Side-chain replacements in a minibinder against an archaeal Zn-dependent hydrolase

The target was a Zn-dependent hydrolase from Archaea, or possibly one domain of it.

Target sequence: MRGSHEFETVEVDWIDHATVKLKDSDGLVVYIDPWSDVFDGEQEKADVIVSTHDHFDHFDREAIKALKQKDTVLILTEDSEDDAPEEMETKVISPGNSVEAHGHSFRGVEAYNVDKFREPDTPFHPKGLCTGVIFELDGLKFYHASDTDPIEEMEKLSEEKIDVAFMPAGGHYTMDQEEAIEAVKKVRPGKVVPIHYGYVDETTCDTEKFEEDITEGTDSEAFILEN

Starting binder sequence: VSDEPFDLDPKLRRQLRSFLRHLLGDDGFDEDFLSSSPAVYRELLRALRESEASADPNSRRGRRKIARRRRAIATLEAGGSMAIVVRLEM

Predicted complex (target, then binder):
């Protein structure tokens, strides 16, 4: 586990990479993009699991099976639907729709690459593959950006009044830390947590500089979950 | 004497395990695939070919999968490393 913080009454663990665990004051447990490769030891069971796209580091059946219990709801994208573990309640999320799980609404928003390419003219994350997700726990609004560059649609998210945003900052596959500052200027969250860096070799973030750039260039507060 | 029997970096080995399980599902994956670098290479190539062959070429998601698998296969057959393949699939 990289680190944790309690935002008001919501416990947040950044496990590593894109894997984030949230637990509210009622004991509701939400995981975003659980990946068994970053697990260390036994993991608390989930009430809600969200997978933001079908890449193997963001959709992992082993992780889902380790976290599931009788009433766990799996929220996933269309491309992962046929690969979901058997006998799980599943719901398909995409940009522009909302699904409900355990009395909470999870809303899909756009996430895609503009200039990060697997090969010429082929982005790692083409539009239509990924979804970011917005949801509320304990009256706080959370946003997990998924794998994305800064995109035009993020400008609209400033109207959401996001309390805590998890944004990739590692580069190579996603926006790098400088581009993540650009995304923060579009979304204007209260707090931003950089993720998707430091586990895969090509992904890096100078967290002191990230924190300085957020403080100097935005109205947001950076939270580096490395403790 | 070569000590090639298992010279995979532990982090790469875990990522290859993760990707192989993703390709093969629970029933198709066996920890014995990770016994040596040649064994991993052989099983990775087999898993990619099976995943390509089983994908629906008449759907957008199936065509997308086919293209990704063909890319990975071509990389391995041209002498590219398994590390390159894993990185391209993230």

All structures and binding effects described here came from computation, and none was measured.

The first mutant, R13L/R87L, scored below the starting design in the prediction. Binder R13, in helix 1, had made no lasting contact, whereas R87, in helix 4, had formed salt bridges with target D201 and E202 and a backbone hydrogen bond to Y173. Leucine cannot pair with carboxylates, which may explain the drop, but the mutant could not be placed reliably on the target and the two replacements were not separated. The starting design remained the current lead.

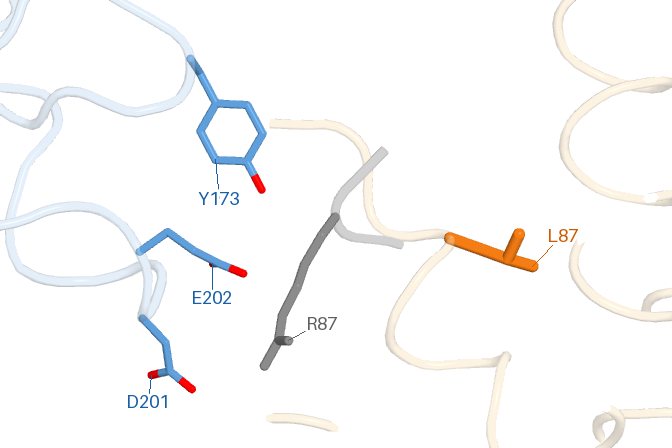
R87L near target Y173, D201 and E202, with the mutant overlaid on the earlier pose, the old side chain in gray, the new one in orange and target residues in blue. In every panel, a dashed line is a polar contact in that particular model; some don't hold up in repeat predictions, and the text doesn't count them.

With R71K, predicted affinity was essentially unchanged. Lysine at this helix 3 position kept the salt bridge that arginine had made with target E119, so either positive side chain seemed adequate. The replacement was not kept.

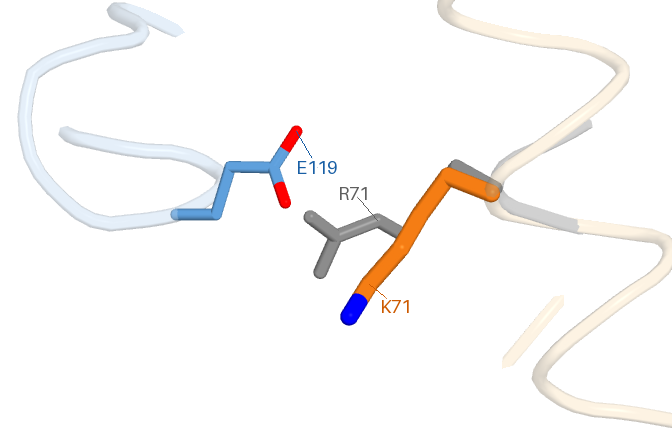
R71K beside target E119.

R69L/R87L was expected to be a weaker binder than the current lead. Position 69, in helix 3, stayed clear of the target with either side chain, while L87 lost the links to target Y173, D201 and E202. Both mutants containing R87L had now fallen behind, suggesting that the arginine's charge mattered at this acidic patch, although R87L was never tested alone.

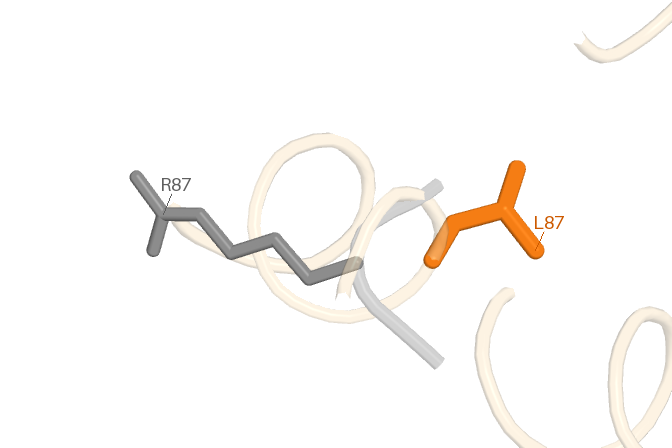
R87L, with the old binder overlaid on the new pose and no target residue near enough to draw.

D26Q weakened the modelled interaction. Binder D26, in a loop after helix 1, had formed a salt bridge with target K65, and the neutral glutamine only grazed target R61. Binder H22 also lost its backbone hydrogen bond to that arginine. The target offered a positive charge here, so removing its negative partner was the likely cost.

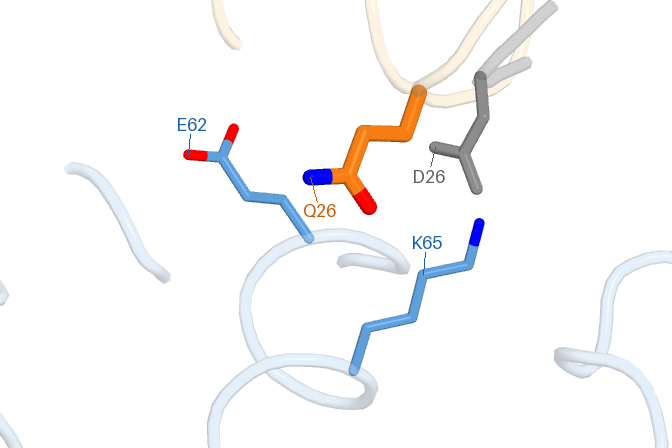
D26Q with target E62 and K65.

H22N/S37V came out level with the current lead in the prediction and was set aside. In helix 1, H22 had rested against target F56 and hydrogen-bonded through its backbone to target R61. Asparagine gave up the ring contact but bonded to the backbone of target F59 and R61, perhaps an even trade. Binder position 37, in a loop, did not engage the target as serine or valine.

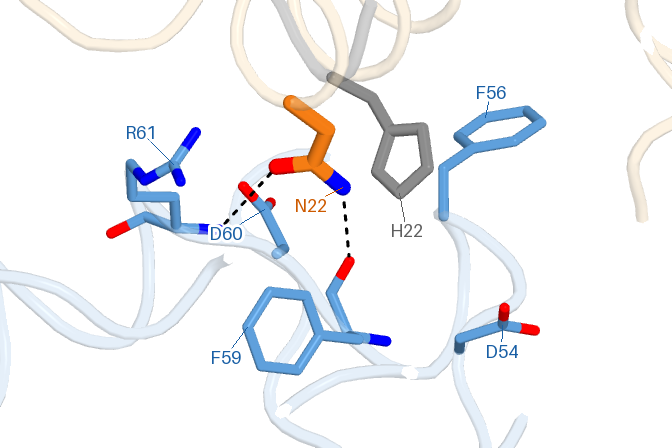
H22N among target D54, F56, F59, D60 and R61.

Next came K11R/R14K, which left predicted affinity about where it was. Both positions lay in helix 1. R11 reproduced the lysine's contacts, lying against target Y199, bonding to its backbone and pairing with D201. K14 exchanged the arginine's hydrogen bond to Y199 for one to the backbone of target D37. Charge was conserved at both sites, and the pair was not adopted.

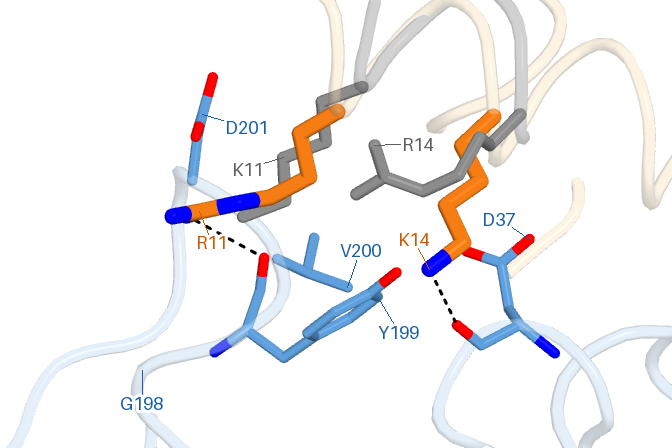
K11R and R14K with target D37, Y199, V200 and D201.

M90V made no appreciable difference to the modelled interaction. The binder's C-terminal methionine had nestled against target F56, D57, Y173 and V200, with a backbone hydrogen bond to H55. The shorter valine kept all of this except the D57 contact, suggesting that this largely hydrophobic site could accept a branched side chain. Methionine stayed for the time being.

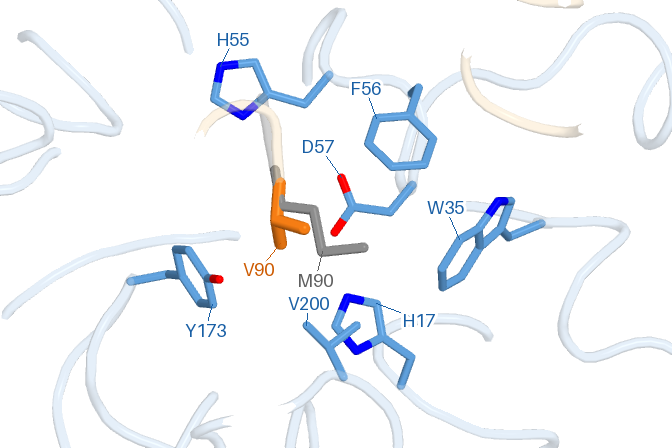
M90V among target H55, F56, D57, Y173 and V200.

For S18W, predicted affinity fell. The small serine in helix 1 had hydrogen-bonded to target W35 and sat against F56. Tryptophan reached W35, D37, F56 and Y199 and bonded to D37, but the bond to W35 disappeared and binder K11 lost its hold on Y199. The bulky ring probably displaced its neighbours, so touching more of the target brought no net benefit.

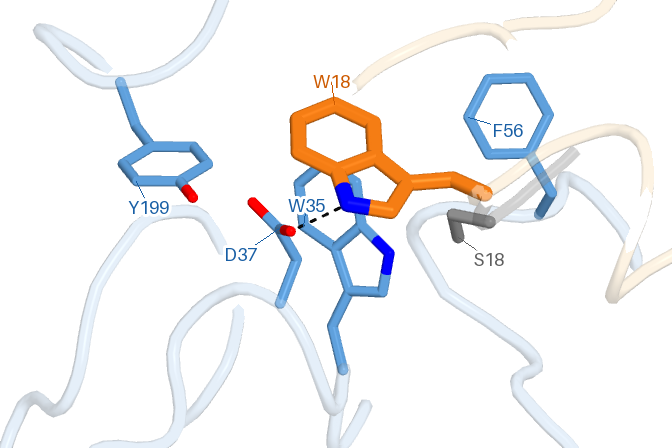
S18W with target W35, D37, F56 and Y199.

E89F came out behind in the prediction. Glutamate and phenylalanine at this helix 4 position both leaned on target F56, so the aromatic ring found no new partner. Meanwhile binder R87 lost its backbone bond to target Y173 and its close fit against E202, and H22 lost its bond to target R61. The ring may have disturbed how the end of the binder was seated.

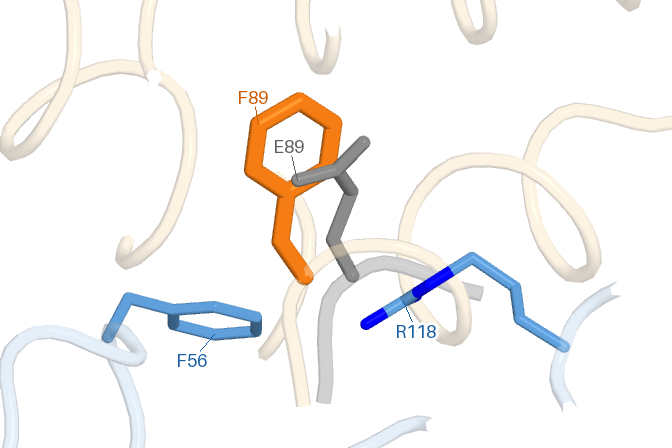
E89F with target F56 and R118.

R14Q scored about the same as the current lead in the prediction and was not retained. Glutamine dropped the hydrogen bond to target Y199 and lay against D37 instead. Together with the earlier lysine, this suggested that neither that bond nor a positive charge was essential at binder position 14.

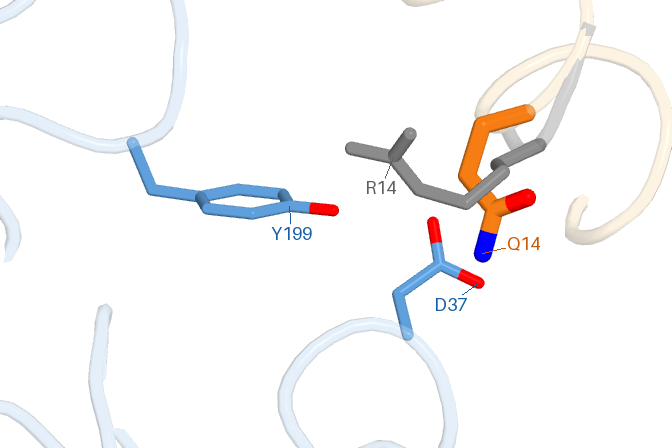
R14Q with target D37 and Y199.

With L88Q/M90I, predicted affinity rose. In helix 4, Q88 kept the backbone hydrogen bond to target R118 and also settled against that residue, a charged neighbour that a polar amide may suit better than leucine. I90 retained all of methionine's contacts, including the one with target D57 that valine had missed. Either replacement, or both, could have supplied the gain. This mutant became the current lead.

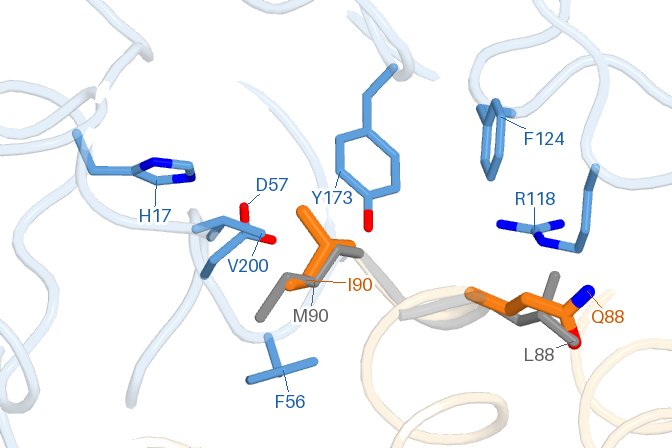
L88Q and M90I with target F56, D57, R118, Y173 and V200.

Adding Q15E gave a mutant that was expected to bind more weakly. In helix 1, Q15 had only brushed target D37, F56, Y199 and V200, and glutamate kept just the faint contacts with D37 and F56. In this pose it brought a negative charge toward an aspartate without gaining a bond, a possible reason for the decline. It was discarded.

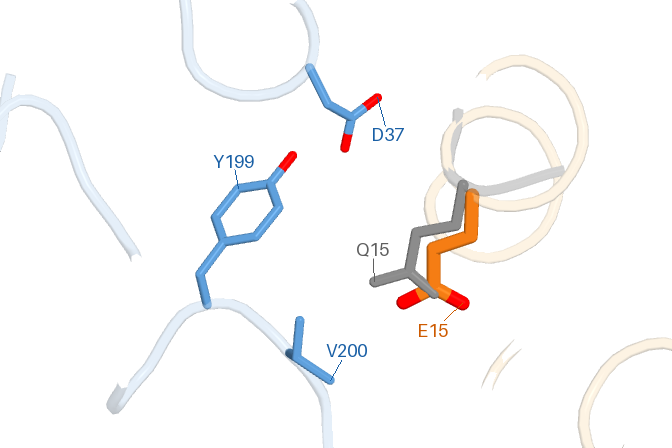
Q15E near target D37, Y199 and V200.

R69L, now on its own, strengthened the modelled interaction. Neither side chain held on to the target, so direct contacts did not explain the result. Elsewhere, binder H22 gained a hydrogen bond to the backbone of target D54 and a contact with F59, and binder R60 met target D79, while other links were lost, including the salt bridge from K11 to target D201. Leucine may have altered how helix 3 sat within the binder. The result also pointed further to R87L as the burden in the earlier pairing. R69L joined L88Q/M90I in the current lead.

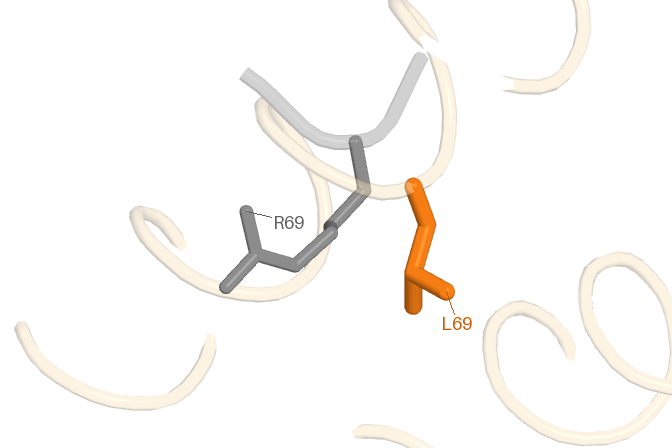
R69L, with no target residue near enough to draw.

R71Y scored far below the current lead in the prediction. By this stage binder R71 lay against target R118, despite their like charges, and no longer paired with E119. Tyrosine made no persistent contact, and nearby binder R60, R61 and R64 rearranged around target D79 and D82. Since lysine had been tolerated earlier, a long, positive side chain may suit this broadly acidic surface, though the local contacts did not account for so large a loss.

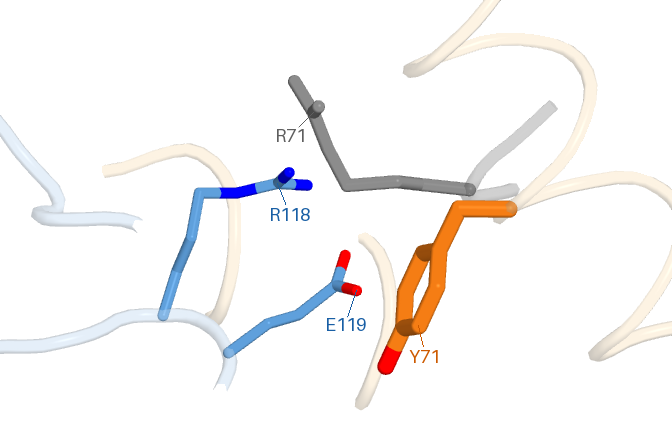
R71Y with target R118 and E119.

Q15E was then tried on the current lead and came out ahead in the prediction. Here Q15 had rested against target W35. E15 made a backbone hydrogen bond to target D37, although the two negative charges were close. Binder K11 regained its salt bridge with target D201, while R14 lost one with D37. The two Q15E mutants differed only by R69L, so the opposite outcomes suggested that the effect depended on the surrounding pose. Q15E was carried forward.

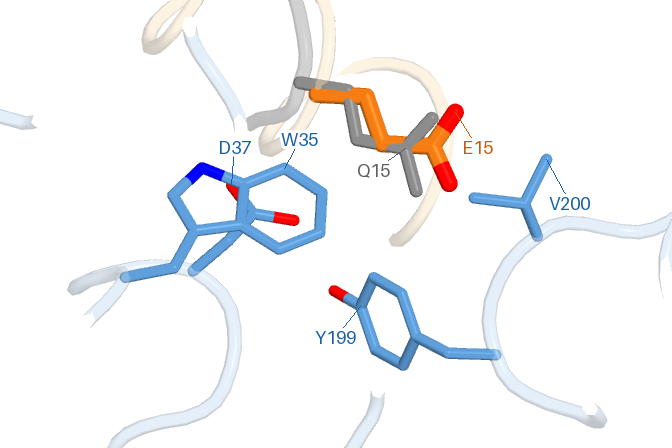
Q15E with target W35, D37, Y199 and V200.

Predicted affinity fell sharply for P38H/R68A. Binder R68, in helix 3, had formed a salt bridge with target D54, which alanine could not replace. Position 38, in helix 2, was out of contact before and after, but removing a proline could have changed the binder's shape. The E15 bond to target D37 and the K11 bridge to D201 also vanished. The lost R68 pairing was a plausible cause, though a contribution from P38H could not be excluded.

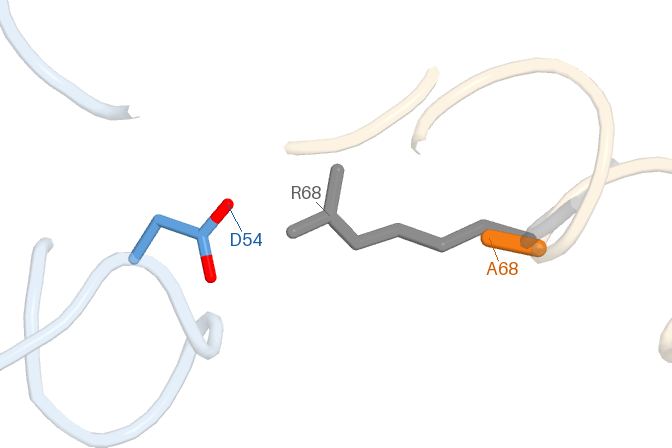
R68A beside target D54.

S37A was expected to be a much weaker binder than the current lead. Neither side chain at this binder loop position engaged the target, yet E15 lost its bond to target D37, and binder R61 and R64 lost salt bridges with target D83 and D54. An indirect change in shape was possible. However, valine had been tolerated here alongside H22N in an earlier background, so a simple need for the serine hydroxyl did not fit, and the size of the drop remained unexplained.

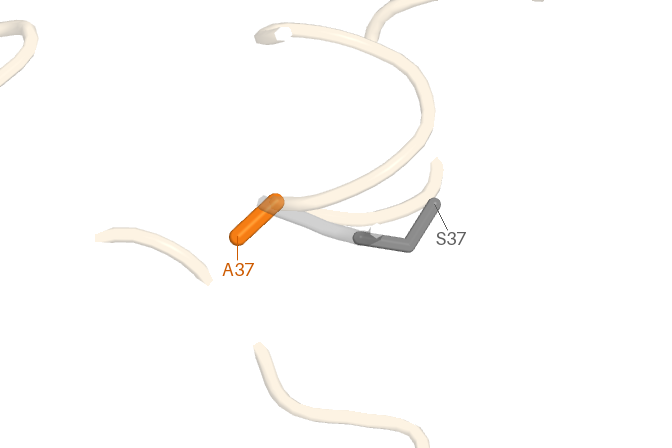
S37A, with the old binder overlaid on the new pose and no target residue near enough to draw.

The best design overall carried Q15E/R69L/L88Q/M90I. It scored far above the starting design in the prediction, and its interface was modelled with confidence.

Final binder sequence: VSDEPFDLDPKLRRELRSFLRHLLGDDGFDEDFLSSSPAVYRELLRALRESEASADPNSRRGRRKIARLRRAIATLEAGGSMAIVVRQEI

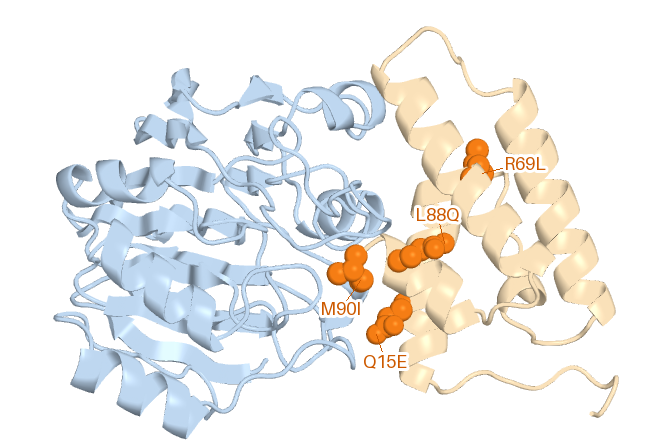
The whole final complex, with the target in pale blue, the binder in pale orange and the side chains that differ from the start as orange spheres.

Taken together, the predictions favored a binder that met the target's acidic patches with positive side chains. That meant lysine or arginine at binder position 11 and arginine at 87 for target D201, and arginine at 68 for D54, with the evidence for all three coming from paired replacements. Binder R21, R60, R61 and R64, never varied, formed salt bridges with target E62, D79, D83 and D54, respectively. Position 71 did best with a long, positive side chain, while position 26 called for a negative one facing target K65.

Around target F56, the modelled interface rested on binder S18, F19, H22, V86, E89 and I90. The predictions favored a small polar residue at 18 and an aliphatic one at 90, with isoleucine there and glutamine at 88 as the best combination tried. Leucine was favored at 69, away from the target, and glutamate at 15 only once that leucine was present, whereas position 14 was permissive. They argued against removing paired charges, introducing aromatic rings at 18, 71 or 89, and assuming that a residue outside the interface, such as binder S37, could be changed freely.